The surface covered by this nanobody combined helical faces with a short connecting loop, mixing greasy side chains with charged and polar ones. It belonged to a putative Fis-like DNA-binding protein from Sutterellaceae. Every structure and binding outcome here came from computational prediction, and none was measured.

The target sequence: MTEAEKKQGDNEQDELARLVVSRVEDYVRDLDGVDGLPIHGMIVSAVERPLFRWAMNKAGQNQKLAAKILGINRNTLHKKLREQGFWNAP

The starting nanobody: QVQLQESGGGLVQPGGSLRLSCAASGSTTPPYYMGWYRQVPGKERELVATIDLDGRTTFADSARGRFTISRGNAKNTVYLQMNNLKPEDTAVYYCWSWTPGGSSPITWGQGTQVTVSS

Residues are numbered sequentially along each chain, without an antibody numbering scheme. Each variant was compared with the parent sequence, meaning the best design up to that point.

The first variant was Y33D, in the binder's CDR1 loop, where the tyrosine lay against target P38, G41 and M42. The replacement rendered the binder less potent in the prediction, and Y33 stayed. No reliable bound arrangement emerged. A short, charged aspartate was probably a poor substitute for a ring covering this largely nonpolar patch.

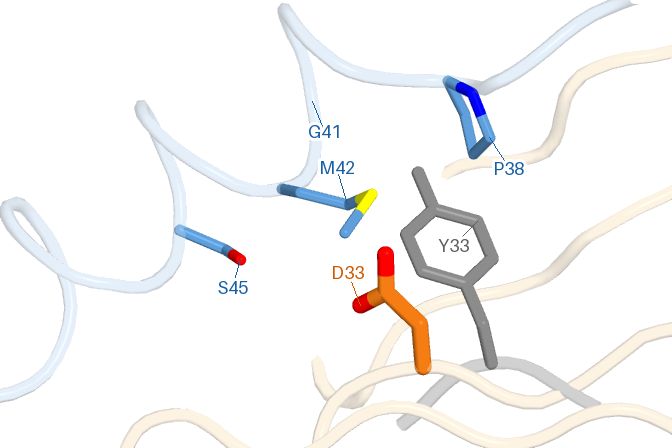
Y33D near target P38, G41, M42 and S45, with the old side chain in gray, the new one in orange and target residues in blue. Dashes in these pictures mark polar contacts in a single prediction; the discussion ignores those that don't recur across predictions.

P100Q changed a CDR3 proline that rested on target A46 and R49. The predicted verdict on binding was steady, so the parent sequence stood. Glutamine kept both contacts, reached target S45 and hydrogen-bonded to target Q84, while binder D54 gained a salt bridge to target R82. These exposed polar contacts may have done little more than replace interactions with water.

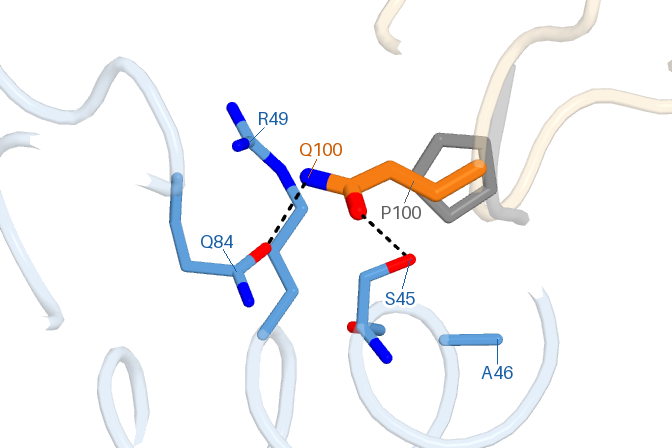
P100Q with target S45, A46, R49 and Q84.

P105M replaced another CDR3 proline, this one touching target Y27. Predicted binding with P105M held, and the replacement was not adopted. Methionine found no lasting contact with the target, suggesting that the proline's contact had contributed little.

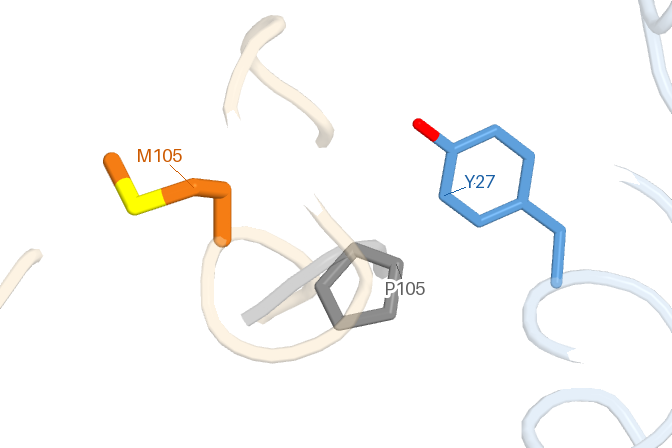
P105M beside target Y27.

Next door in CDR3, I106W replaced an isoleucine that also leaned on target Y27. Predicted binding after I106W was stronger, and the variant became the parent sequence. Tryptophan lay against target D30, L31, L37 and M42 and hydrogen-bonded to D30. Several surrounding contacts rearranged, and binder W98 lost its hydrogen bond to target Y27. The broad indole ring probably helped by covering hydrophobic surface beyond isoleucine's reach.

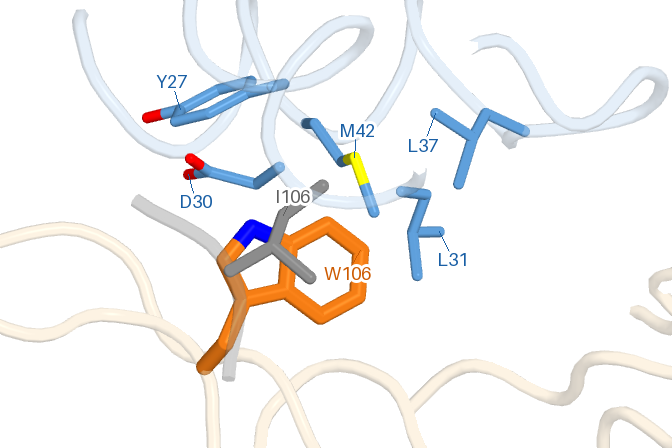
I106W among target Y27, D30, L31, L37 and M42.

In CDR2, L53M altered a leucine that sat against target E83. It left the binder neither more nor less potent in the model, and leucine remained. Methionine only grazed E83, so close hydrophobic packing against this acidic residue seemed to matter little.

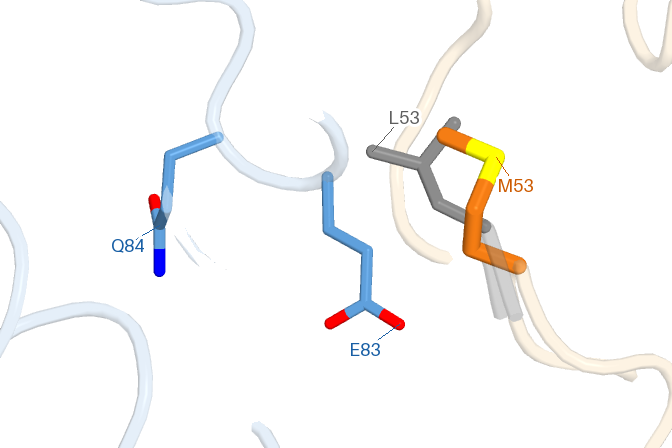
L53M near target E83 and Q84.

W98M replaced the CDR3 tryptophan lying on target Y27 and M42. The computed verdict was that binding worsened sharply, and W98 was retained. The model could not place the binder with confidence. Methionine is hydrophobic too, but a flexible chain probably could not stand in for a wide, rigid ring.

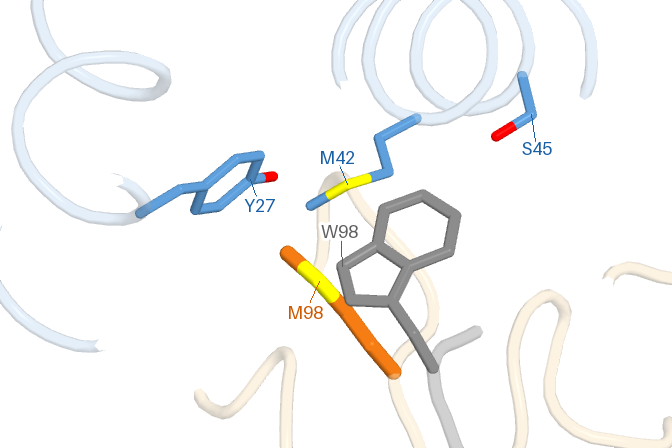
W98M with target Y27, M42 and S45.

Y33F removed the hydroxyl from the CDR1 tyrosine over target P38, G41 and M42. Modelled binding with Y33F held, leaving the parent sequence unchanged. Phenylalanine kept the same partners, although the binder shifted, trading some framework contacts and losing the hydrogen bond from its W106 to target D30. The hydroxyl appeared dispensable as long as the ring remained.

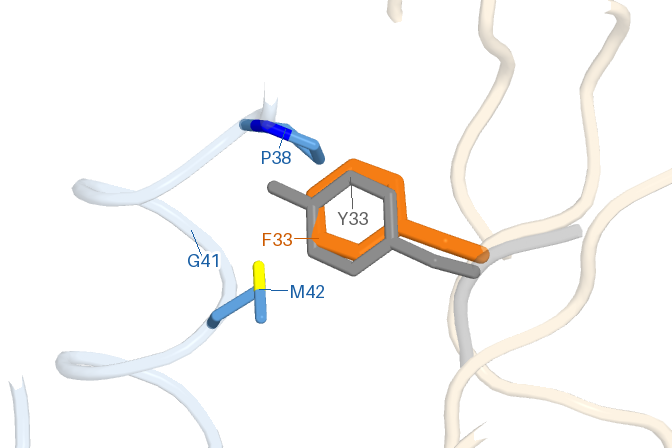
Y33F against target P38, G41 and M42.

Y33W put a larger ring in place of that same tyrosine on target P38, G41 and M42. Binding after Y33W was predicted to be weaker, and tyrosine again stayed. With no dependable complex to inspect, the cause was uncertain, but the site may have suited a single ring and been too cramped for a double one.

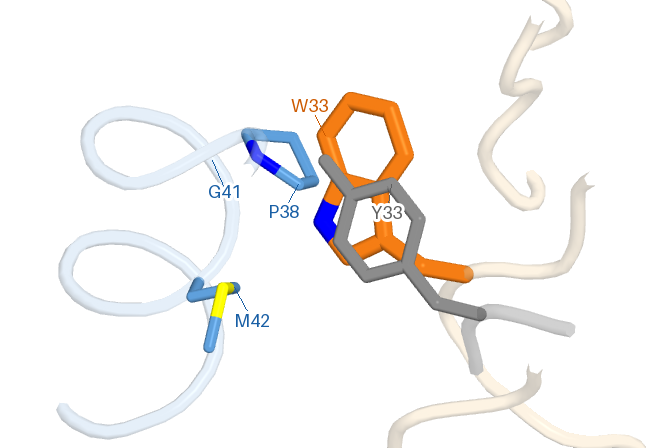
Y33W near target P38, G41 and M42.

D54Q changed a CDR2 aspartate with mixed surroundings: it formed a salt bridge with target K79 but also pressed against the like-charged target E83. The replacement made the binder neither more nor less potent by prediction and was set aside. Glutamine still touched E83. Losing an attraction and a repulsion together may have roughly cancelled out.

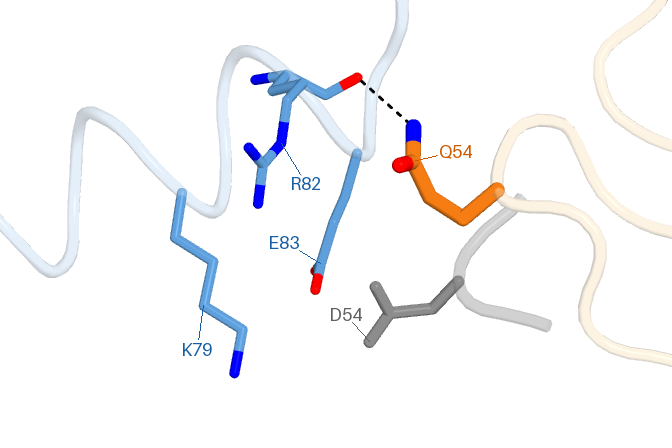
D54Q with target K79, R82 and E83.

T29S/W98V paired replacements of a CDR1 threonine touching target G85 and the CDR3 tryptophan on target Y27 and M42. The predicted verdict was much worse binding, and neither was kept. No convincing bound structure was found. Given the W98M result, losing the tryptophan was the likelier cause, though this variant could not separate the two.

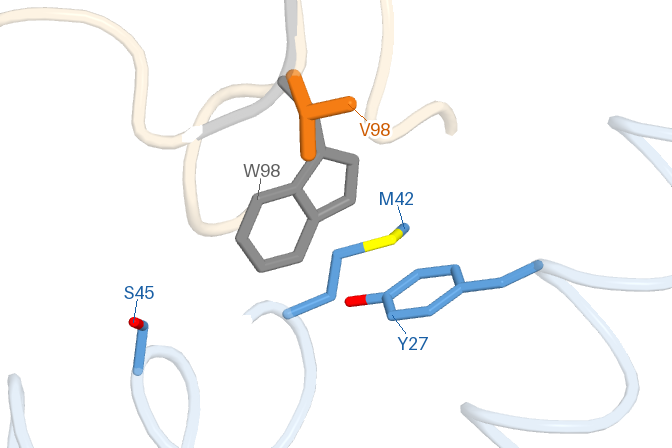
W98V, from the T29S/W98V variant, near target Y27, M42 and S45.

D54S returned to the CDR2 aspartate between target K79 and E83. Predicted binding with D54S improved, and it joined W106 in the parent sequence. Serine only brushed E83, and binder P100 gained contact with target R49. Glutamine had also removed the charge without any benefit, so serine's small size probably mattered, easing crowding as well as repulsion.

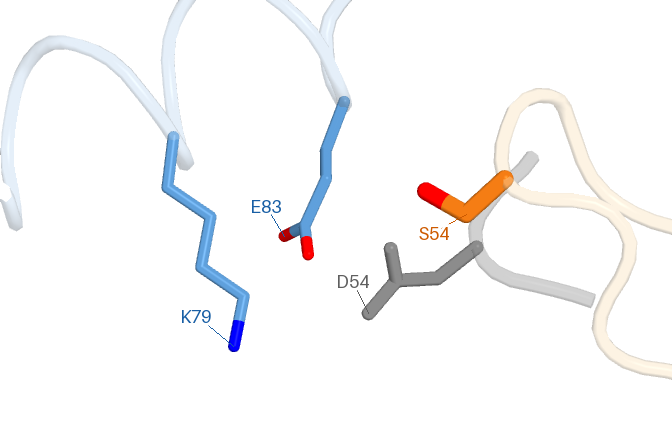
D54S beside target K79 and E83.

T50L replaced a CDR2 threonine that scarcely reached target P38. Binding after T50L was computed to be stronger, and the replacement was carried forward. Leucine settled against P38 and the binder shifted. Its Y32 reached target E83, and its framework Y37 touched target V34 and hydrogen-bonded to the backbone of target G36. Meanwhile binder Y33 left target M42, and binder L47 left target V34 and L37. A longer nonpolar side chain plausibly filled a gap over the proline ring, though the repositioning may also have contributed.

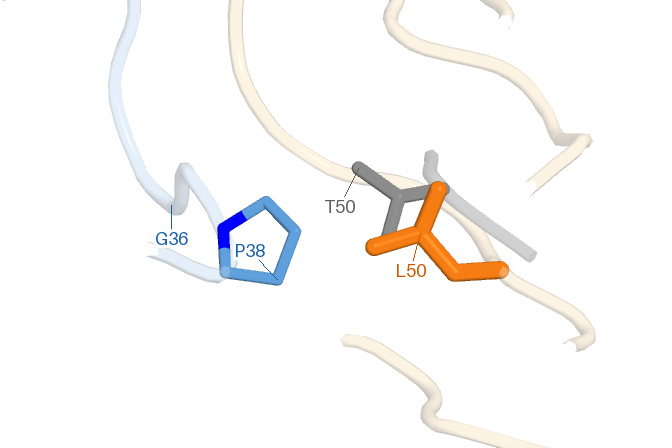
T50L with target G36 and P38.

T29I/L53A changed the CDR1 threonine, by then in marginal contact with target R49, and the CDR2 leucine against target E83 and Q84. The pair rendered the binder more potent in the prediction, and both entered the parent sequence. Isoleucine rested on target G85, while alanine kept contact with E83. Binder S54 gained a hydrogen bond to E83 as binder R56 lost its salt bridge there, and binder W96 picked up target L37. Better coverage of G85 or less bulk near E83 might have helped, but neither replacement was tested alone.

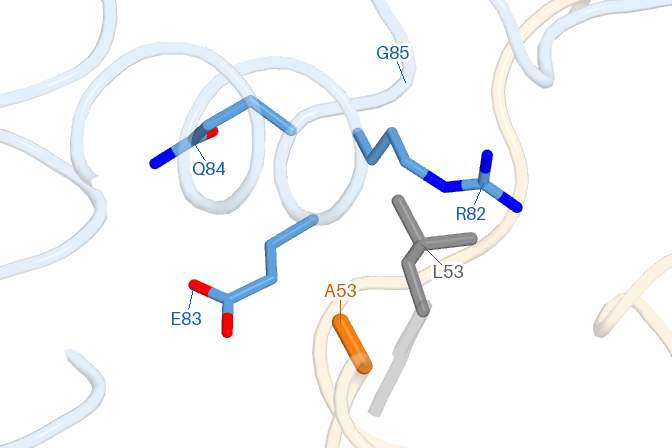
L53A, from the T29I/L53A variant, near target R82, E83, Q84 and G85.

G101W/W106K altered two CDR3 residues, a glycine just skimming target R49 and the tryptophan on target Y27, D30 and L31. The modelled verdict was that binding worsened, and the pair was dropped. The new tryptophan lay against R49, while lysine kept D30 and L31 but lost Y27. The hydrogen bond from binder S54 to target E83 also disappeared. Giving up aromatic coverage at binder position 106 was a plausible cause, but replacing the flexible glycine could have hurt too.

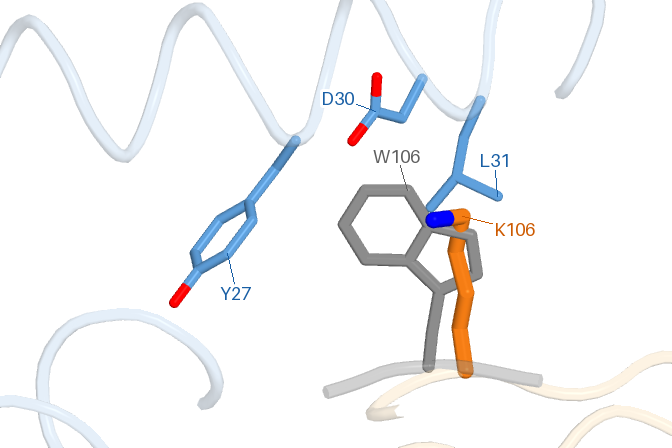
W106K, from the G101W/W106K variant, with target Y27, D30 and L31.

Y32N replaced a CDR1 tyrosine spanning target S45 and E83. Predicted binding with Y32N worsened, so tyrosine stayed. Asparagine hydrogen-bonded to the backbone of E83 but lost the ring's packing, and a backbone hydrogen bond between binder R45 and target G33 vanished. The new polar contact apparently could not repay those losses.

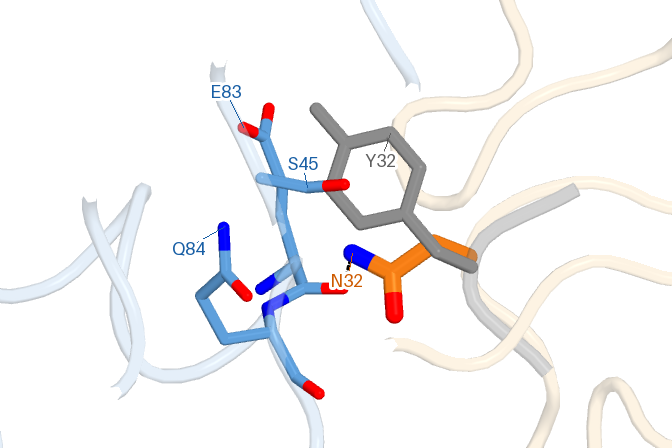
Y32N near target S45, E83 and Q84.

I29V/Y33L trimmed two CDR1 residues, the isoleucine on target G85 and the tyrosine on target P38 and G41. Expected binding after I29V/Y33L was weaker, and neither replacement was retained. Valine still reached G85, but leucine touched only P38, and binder W96 lost target L37. This fitted a preference for a flat ring at binder position 33, although a cost from the valine could not be excluded.

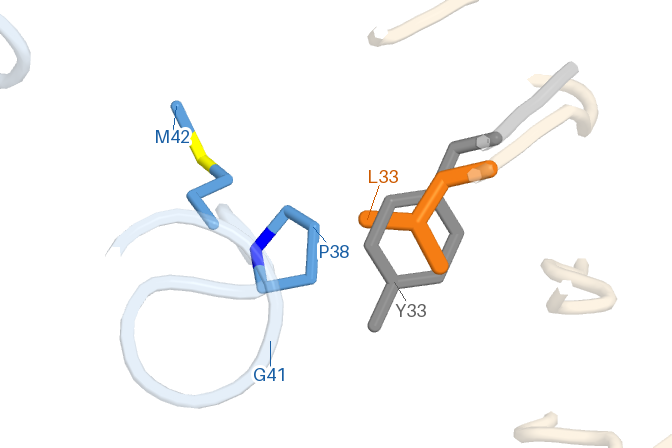
Y33L, from the I29V/Y33L variant, beside target P38, G41 and M42.

T28A changed a CDR1 threonine that had no persistent target contact. It left the binder neither more nor less potent in the model and was not taken up. Alanine made no steady contact either, as suited a position off the interface. Binder R56 regained its salt bridge to target E83, without evident benefit.

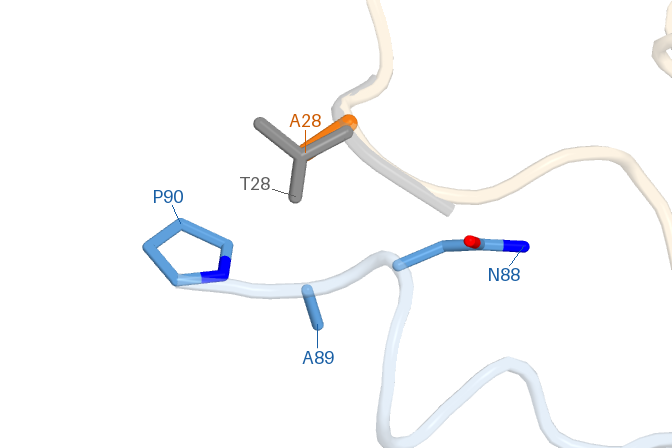
T28A with target N88, A89 and P90.

The best design therefore carried T29I/T50L/L53A/S54's parent replacement D54S together with I106W. It was predicted to bind far better than the starting nanobody, with a confidently modelled interface.

Its sequence: QVQLQESGGGLVQPGGSLRLSCAASGSTIPPYYMGWYRQVPGKERELVALIDASGRTTFADSARGRFTISRGNAKNTVYLQMNNLKPEDTAVYYCWSWTPGGSSPWTWGQGTQVTVSS

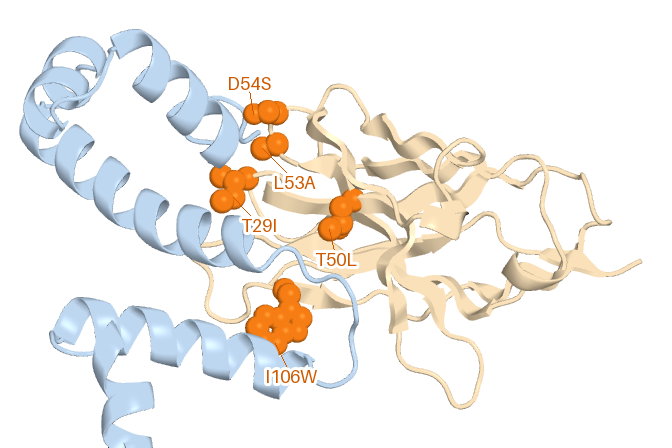
The final complex, with the target in pale blue, the binder in pale orange and side chains that differ from the start as orange spheres.

For this target, the predictions favored broad aromatic coverage of the patch around its Y27, L31 and M42, supplied by binder W98 and W106. Over target P38 and G41 they favored a single aromatic ring at binder position 33, either tyrosine or phenylalanine, with leucine at position 50 also covering P38. Binder Y32 bridged target S45 and E83. Binder W96, W108 and the framework's Y37, R45 and L47 completed the modelled interface along target L31 to P38, though they were never varied.

Near target E83, the predictions favored small, uncharged side chains: serine at binder position 54 and, with less certainty, alanine at 53, which was tested only alongside the isoleucine at 29 that covered target G85. They argued against removing the rings at binder positions 32 and 98, placing aspartate or tryptophan at 33, or combining lysine at 106 with tryptophan at 101. An extra hydrogen bond or salt bridge was no guarantee of better predicted binding, whereas the gains tended to come with side chains sized to fit the surface beneath them.